# Side-chain swaps in a nanobody modelled against a Snodgrassella barstar domain protein

The target was a barstar (barnase inhibitor) domain-containing protein from Snodgrassella.

Target sequence: MELKTITLDLSNIKDLDSLYNELSLLFGFPDFCGKNVNALIDCMSGVRFPEEGMTKVNICRDECFMLEIKGLCDAPNEIKNTIIFVIECVNERYLIDKMNPAFLLHLIR

Starting nanobody, numbered sequentially along the chain: EVQLVESGGGLVQAGESLRLSCAASGSISGANSVGWYRQPPGKQREGVAAIFSGGGPGYAESVKGRFAISKANAKNTVYLQMNSLRPEDTAVYYCKVRIHIKSYWGQGTQVTVSS

The predicted pose of the binder on its target:
């Protein structure tokens, strides 16, 4: 399984709106993606299905994103909890449908 | 497995309205998202509107304020109300439902808006 690295820098992320905007830029969410946690989970669940148009940054079925998270230690608790919850939910959808997880977390300073 | 059938398309003049319906063969109350996509002539399919579980609707900027998506769980039906139609809204419109990672698509309904 090959890893595709993508970096989420939390240094200037102070609230959920900033987090949603940063993830939208990072993965290329469509403009119809609502700014809420369930929409985020749904859009990020589409990273292996570019034909569905939920992300412009994609991986193949045999690839996994290595999501590097910079600045997690100093991030607000709400931001930390949201990122972890989203990644758990996305990977759980893949597990339920008997596919390998789409994201691995790599925490960096 | 969920089967989706769209209806309500047709030929209309610019400025008129249409309401699309998407009938599902099974319950959609547990779907993670429901939505409408469209494919304009000679172009790639693009998202129009979606309802995500536990959240409000999201819209493409090009249709915001003119289109409204809704869901009737008791009828297993998703709707798209399209007001103030423009020629650039001409496309085949598809309904989509996502359950976990699997997506189910309808066959599409043609909407043609003449000037």
């Amino acid at each position: 399984m090959e890893l595709k690295t993508i970096t989420l820098d939390l240094s200037n992320i102070k609230d959920l709106d900033s987090l949603y905007n940063e993830l939208s830029l990072l993965f290329g969410f469509p403009d119809f993606c609502g700014k809420n946690v369930n929409a985020l989970i749904d859009c990020m669940s589409g990273v292996r299905f570019p034909e569905e148009g939920m992300t412009k940054v994609n991986i193949c079925r045999d690839e996994c994103f290595m999501l590097e998270i910079k600045g997690l230690c100093d991030a607000p608790n709400e931001i930390k909890n949201t990122i972890i919850f989203v990644i758990e939910c996305v990977n759980e959808r893949y597990l339920i449908d008997k596919m390998n997880p789409a994201f691995l977390l790599h925490l960096i300073r | 497995e969920v089967q989706l059938v769209e209806s309500g398309g047709g030929l209309v003049q610019a400025g008129e309205s249409l309401r699309l319906s998407c009938a599902a063969s099974g319950s959609i109350s547990g779907a993670n998202s429901v939505g409408w996509y469209r494919q304009p002539p000679g172009k790639q399919r693009e998202g129009v509107a979606a309802i995500f579980s536990g959240g409000g609707p999201g819209y493409a900027e090009s249709v915001k304020g003119r289109f409204a998506i809704s869901k009737a769980n008791a009828k297993n039906t998703v709707y798209l109300q399209m007001n103030s139609l423009r020629p650039e809204d001409t496309a085949v419109y598809y309904c989509k439902v996502r359950i976990h990672i699997k997506s189910y698509w309808g066959q599409g309904t043609q909407v043609t808006v003449s000037s």

All structures and binding effects described here were predicted by computation, and none was measured.

Variant 1. With G54T+G58I, the binder was predicted to hold the target about as well as the template (the best design so far, here the starting nanobody). Both CDR2 glycines had only grazed the target. T54 now hydrogen-bonded to target N38, and I58 lay against target F32 and K35. However, binder S53 lost its backbone bond to N38, and binder E61 traded a bond to target D31 for a salt bridge with K35. Gains and losses may have cancelled, and the template was kept.

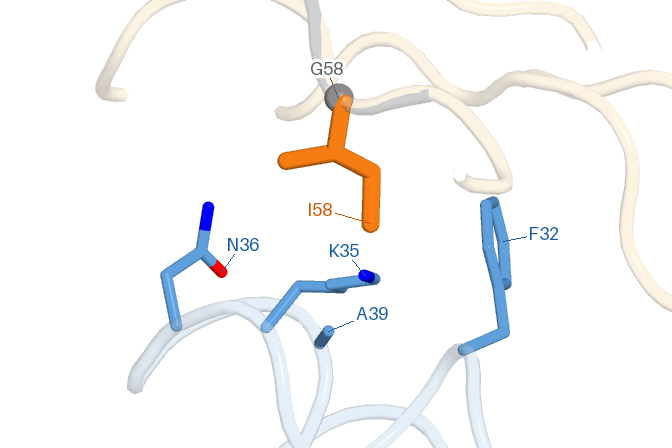
G58I near target F32, K35, N36 and A39, with the old binder laid onto the new pose, the old side chain gray, the new one orange and target residues blue. Each close-up shows one of several predicted models, with close polar atoms joined by dashes; some don't hold up in repeat predictions, and the text doesn't count them.

Variant 2. Carrying N32W+R98Q, the complex appeared far less stable in the model, and the swaps were dropped. In the template, N32 of CDR1 rested on target R93, while R98 of CDR3 formed salt bridges with target D42 and E52. The variant had no reliable pose. Removing a positive charge from between these acids was a plausible cause, although the bulky tryptophan could also have contributed.

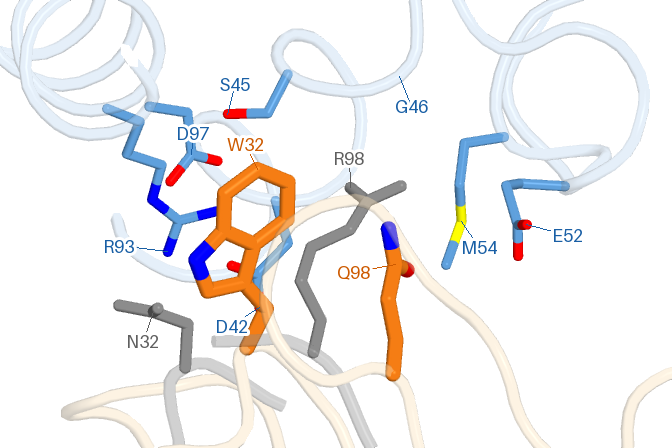
R98Q and N32W with target D42, S45, E52 and R93.

Variant 3. With N32K+G58L, the modelled complex seemed about as tightly bound, and the template stayed. K32 leaned on target R93 as the asparagine had, and L58 added a nonpolar contact with target F32. Binder R98 and H100 lost hydrogen bonds to target D42 and R93, respectively. Again, a larger hydrophobic residue at position 58 came with no net gain.

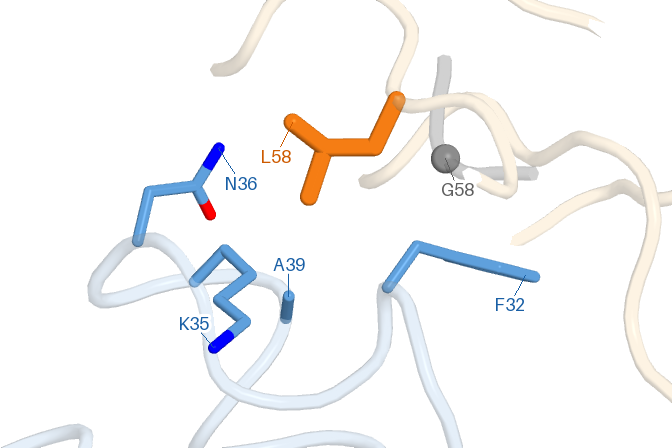
G58L with target F32, K35, N36 and A39.

Variant 4. The N32Y+S33R+G55V+S103N variant was expected to bind far less tightly than the template and was discarded. Binder S33 and S103 had hydrogen-bonded to target D42 and E52, respectively, whereas G55 had no lasting contact. No dependable pose emerged. Arginine might have been too long for the place serine occupied beside D42, but no single swap could be blamed.

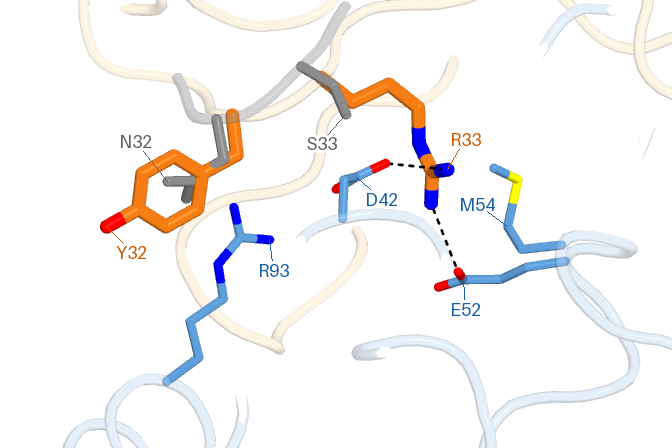
S33R and N32Y with target D42, E52, M54 and R93.

Variant 5. For N32Y+S53T, predicted binding went down, so neither swap was kept. Y32 still touched target R93, and T53 retained the backbone bond to target N38. The losses were in CDR3, where H100 gave up its backbone bond to R93 and K102 left target D97. An aromatic ring at binder position 32 may have disturbed that loop, although the threonine was not tested separately.

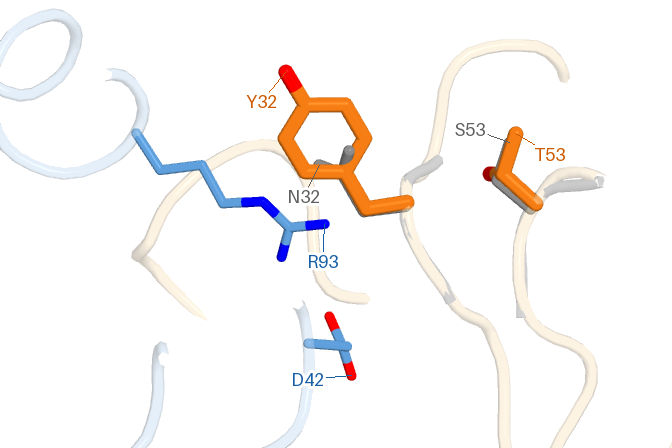
N32Y and S53T with target D42 and R93.

Variant 6. In the calculations, S53L+R98K appeared to be neutral, leaving the template in place. L53 preserved the bond to target N38, which used the binder's backbone. K98 lacked the arginine's salt bridges but still bonded to the backbone of target D42 and gained a hydrogen bond to target S45. Lysine thus seemed an adequate substitute, perhaps because it kept a positive charge near the acids.

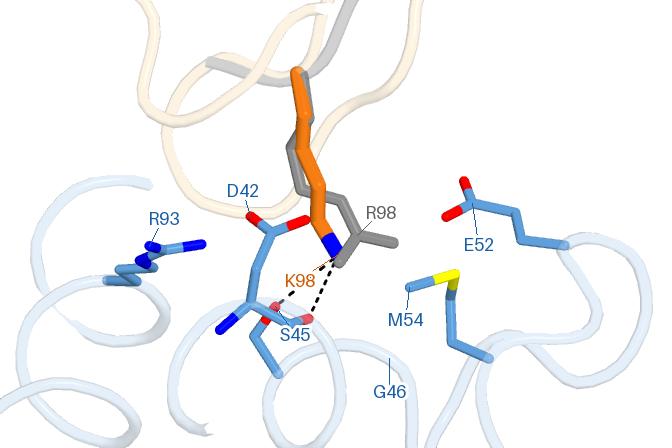
R98K with target D42, S45, E52 and R93.

Variant 7. Once S33G+F52W was introduced, the binder was predicted to bind much as before, and the template was unchanged. Glycine removed the hydrogen bond from binder position 33 to target D42, but W52 supplied one to the same residue. The indole also extended the phenylalanine's footprint on target C33, A39 and D42 to include F32, G34 and N38. One swap may have compensated for the other.

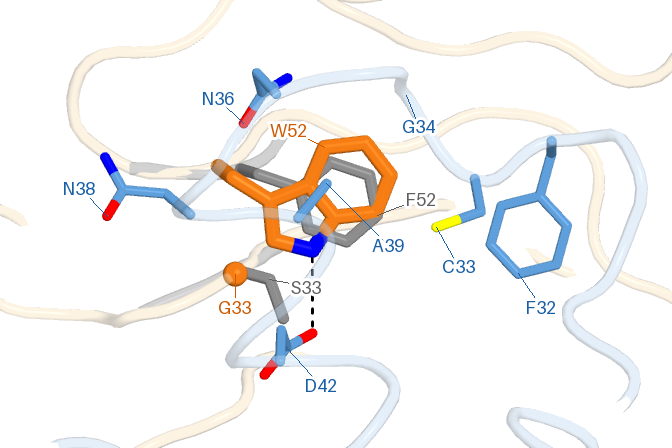
F52W and S33G with target F32, C33, G34, N38, A39 and D42.

Variant 8. Carrying Y59V+I101L, the complex was computed to be less stable than the template and was set aside. Binder position 59 only brushed target D31 and F32 with either residue. L101 in CDR3 still lay against target S45, F49, Y94 and D97 and also reached R93, but the backbone bond to D97 disappeared, as did the contact of binder K102. Leucine, which branches farther from the backbone than isoleucine, may have seated the loop less well.

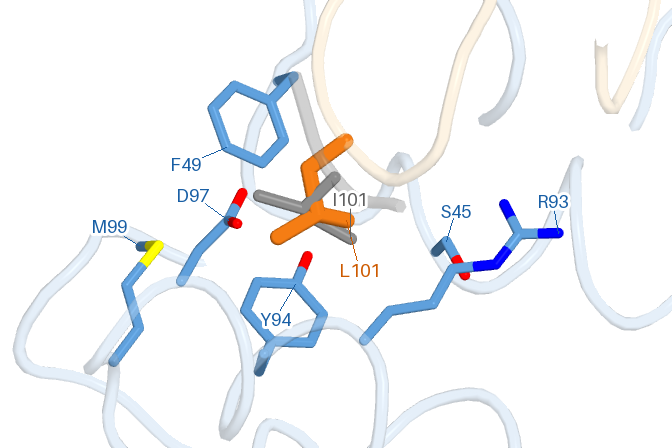
I101L with target S45, F49, R93, Y94 and D97.

Variant 9. With S33P+G54I, the predicted complex seemed far more loosely bound, and the pair was rejected. No pose could be assigned with confidence. Proline removed the hydroxyl that had bonded to target D42 and would have constrained the CDR1 backbone, while isoleucine placed nonpolar bulk beside target N38. Because glycine at binder position 33 had been tolerated alongside W52, the lost hydroxyl might not have been the whole explanation.

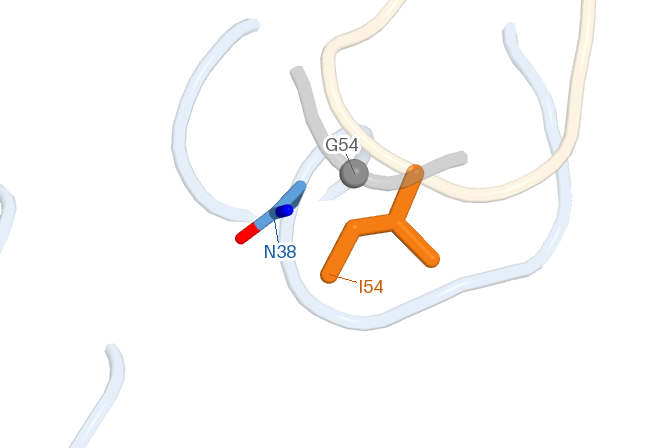
G54I with target N38.

Variant 10. The S33T+A50P+S53R+G58Y variant was expected to bind less tightly than the template and was not retained. T33, P50 and R53 preserved the contacts with target D42, F32 and N38, respectively. Y58 added packing on target F32 and G34 and a hydrogen bond to N36. Elsewhere, binder Y37 left target F32, binder F52 left target C33, and H100 lost its bond to target R93. These losses may have outweighed what the tyrosine added.

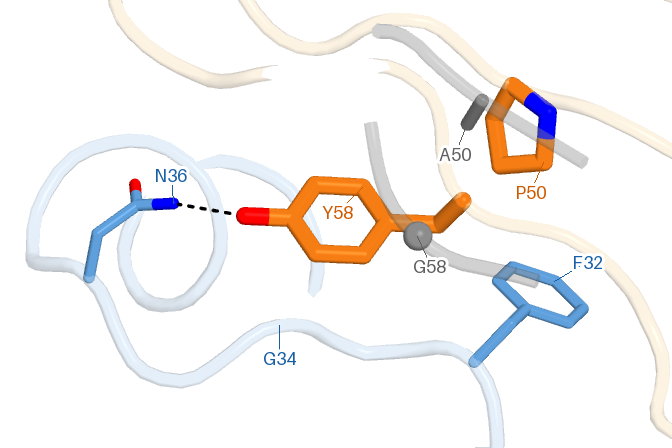
G58Y and A50P with target F32, G34 and N36.

Variant 11. For N32S+S53A, computed binding stayed about level, and the template stood. The shorter S32 only skimmed target D42 and R93, while A53 kept the backbone bond to target N38. Binder H100 lost its bond to R93. Neither original side chain therefore appeared essential, and losing the H100 bond did not by itself signal a weaker design.

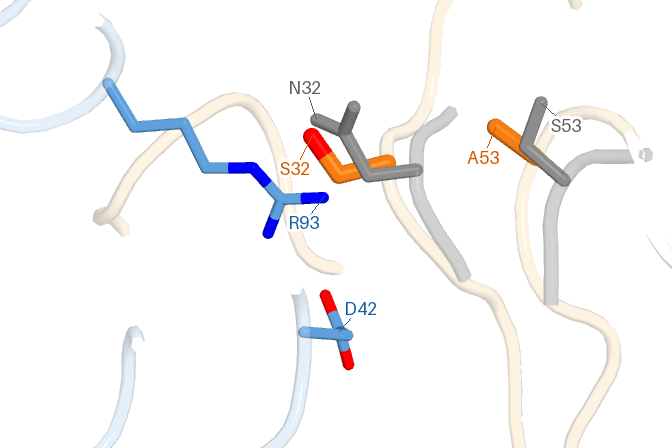
N32S and S53A with target D42 and R93.

Variant 12. According to the model, S53E+G56E appeared to boost binding, and this variant became the template. E53 kept the backbone bond to target N38 and now also packed against it. E56 hydrogen-bonded to target N36, where glycine had made no lasting contact. Glutamate's reach and hydrogen-bond-accepting tip plausibly suited these asparagines, and the gains cost no contacts elsewhere.

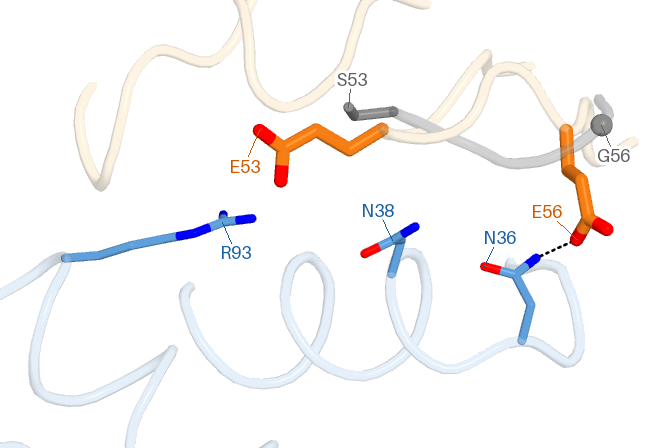
S53E and G56E with target N36, N38 and R93.

Variant 13. Once E53H+R98L was introduced, the binder was predicted to bind far more loosely than the new template, which was kept. H53 maintained the contacts with target N38 and added a backbone bond to D42. L98, however, made only glancing contact with target D42 and R93. The salt bridges to target D42 and E52 vanished, as did the bond from binder S33 to D42. A nonpolar side chain in this acidic site was the likelier cause.

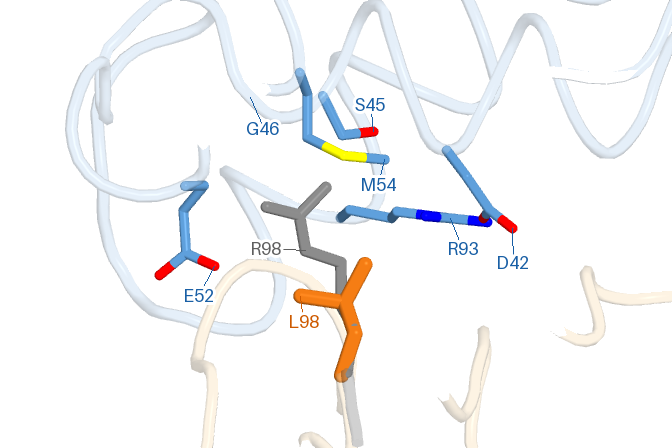
R98L with target D42, S45, E52 and R93.

Variant 14. Carrying E53Y+Y59M+R98N+H100S, the modelled complex appeared far less stable and was abandoned. N98 hydrogen-bonded to target D42 but could form no salt bridge. S100 bonded to target R93 and D97 but lacked the histidine's packing against them and I96. Y53 no longer packed on target N38, M59 remained peripheral, and binder I101 lost its backbone bond to D97. Although confounded, the result suggested that polarity could not replace charge at position 98.

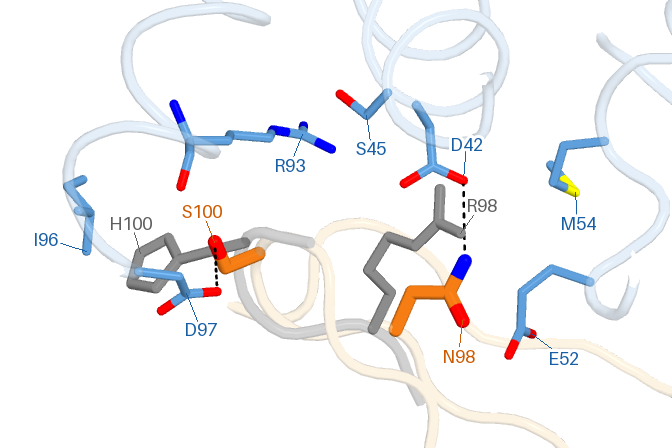
R98N and H100S with target D42, E52, R93, I96 and D97.

Variant 15. With E53A+E56G, the complex seemed more loosely bound in the prediction, so both glutamates stayed in the template. A53 kept the backbone bond to target N38 but lost the packing, and G56 lost the hydrogen bond to target N36. This near-reversal of variant 12 supported the value of the pair without showing which member mattered more.

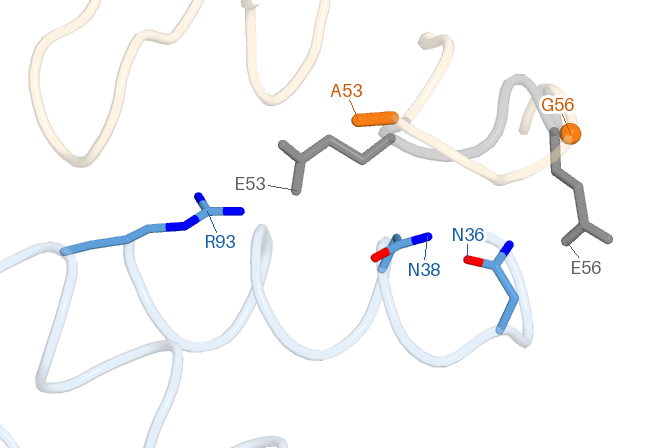
E53A and E56G with target N36, N38 and R93.

Variant 16. The A50R+F52Y variant was expected to bind about as well as the template and was not carried forward. R50 kept the alanine's contact with target F32, reached M54 and formed a salt bridge with D42. The hydroxyl of Y52 allowed a bond to the backbone of target C33. Meanwhile, binder E53 let go of target N38, and E56 moved its bond from target N36 to N38. The rearrangement may have offset the additions.

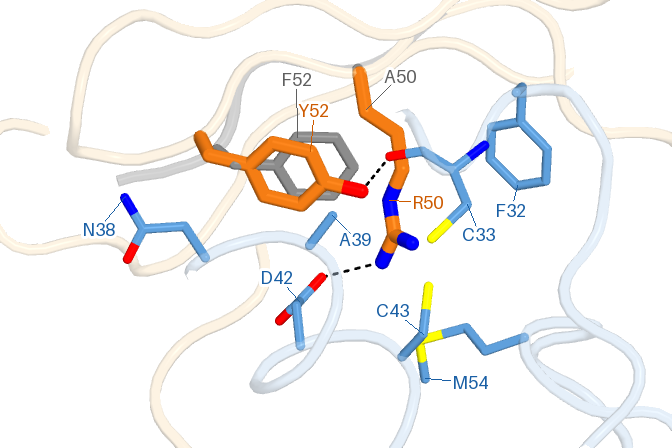
F52Y and A50R with target F32, C33, N38, A39, D42 and M54.

Variant 17. For P57K+I101V, predicted binding went up, and the variant replaced the template. Neither residue at binder position 57 made a lasting contact. V101 no longer reached target M99 but kept the packing on F49, R93, Y94 and D97 and the backbone bond to D97. Binder E56 shifted from target N36 to N38, while E53 lost its bond to N38 and K96 its salt bridge with target E52. The contacts did not readily explain the gain, though removing proline may have let CDR2 settle differently.

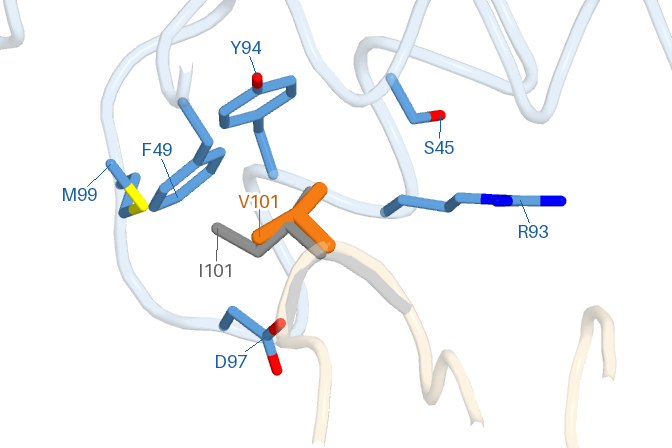
I101V with target S45, F49, R93, Y94, D97 and M99.

Variant 18. In the calculations, F52Y+H100Q appeared to be neutral and was not adopted. Y52 kept the packing on target N38, A39 and D42 and added a bond to the backbone of G34. Q100 reproduced the histidine's backbone bond to target R93 and its packing on R93, I96 and D97, suggesting that a ring was unnecessary there. As in variant 16, an extra hydrogen bond from binder position 52 came without a net benefit.

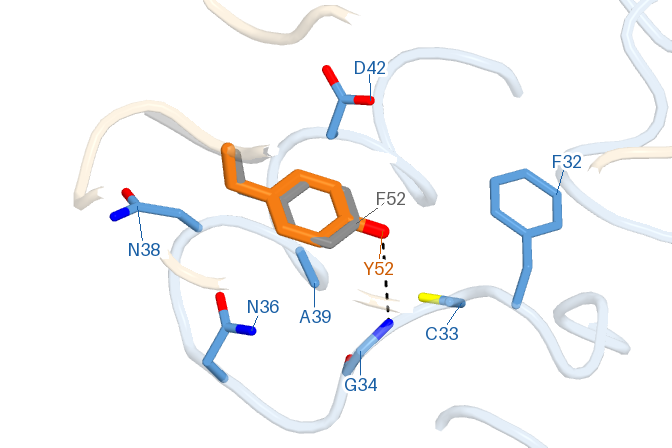
F52Y with target C33, G34, N38, A39 and D42.

Variant 19. Once N32S+F52L+R98K+I99F was introduced, the binder was predicted to bind more tightly, and it became the template. K98 kept the salt bridges to target D42 and E52 and added hydrogen bonds to S45 and the D42 backbone. L52 covered target N38, A39 and D42 as phenylalanine had, while S32 and F99 hardly met the target. Binder Y59 gained a backbone-to-backbone bond with target F32, and K96 regained its salt bridge with target E52. Since N32S and R98K had each appeared in neutral variants, the gain may have depended on the other swaps or on the altered template.

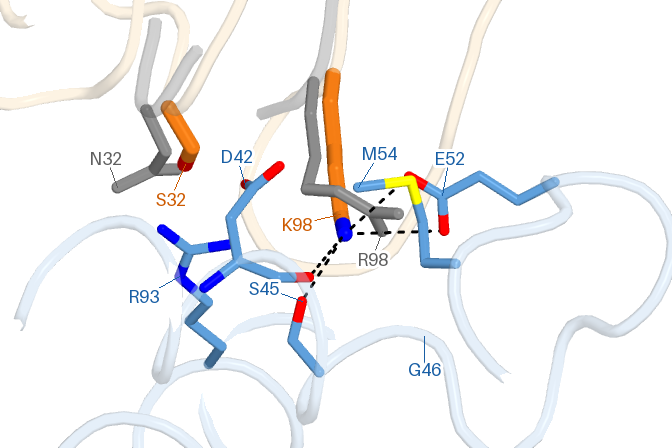
R98K and N32S with target D42, S45, E52 and R93.

Variant 19 was the best design overall, with a confidently modelled interface and far stronger predicted binding than the starting nanobody. It carried N32S+F52L+S53E+G56E+P57K+R98K+I99F+I101V.

Final sequence: EVQLVESGGGLVQAGESLRLSCAASGSISGASSVGWYRQPPGKQREGVAAILEGGEKGYAESVKGRFAISKANAKNTVYLQMNSLRPEDTAVYYCKVKFHVKSYWGQGTQVTVSS

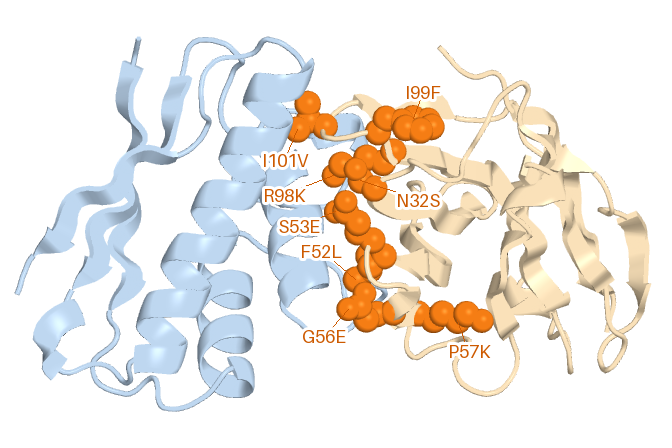
The whole final complex, with the target pale blue, the binder pale orange and side chains that differ from the start shown as orange spheres.

The predictions most consistently favored lysine or arginine at binder position 98, facing target D42 and E52, despite the like charge of target R93 nearby. Every variant with an uncharged residue there fared far worse, although each also carried other swaps. In the final model, binder S33 and K96 reinforced this site by engaging D42 and E52, respectively. Farther along CDR3, the predictions favored histidine or glutamine at position 100, against target R93, I96 and D97. Position 101 appeared to suit valine or isoleucine, beside target F49 and Y94, with its backbone bonded to D97.

In CDR2, the predictions favored the glutamate pair at positions 53 and 56. In the final model, E53 formed a salt bridge with target R93, and E56 engaged target N36 and N38. Position 52 accepted leucine or an aromatic residue over target A39 and D42, while binder Y37, A50 and Y59 met target F32.

Besides loss of charge at binder position 98, the features to avoid were aromatics at 32, proline or arginine at 33, and leucine at 101. These appeared only in variants predicted to bind more weakly, though none was tested alone. Added bulk at position 58 brought new contacts but never a predicted improvement.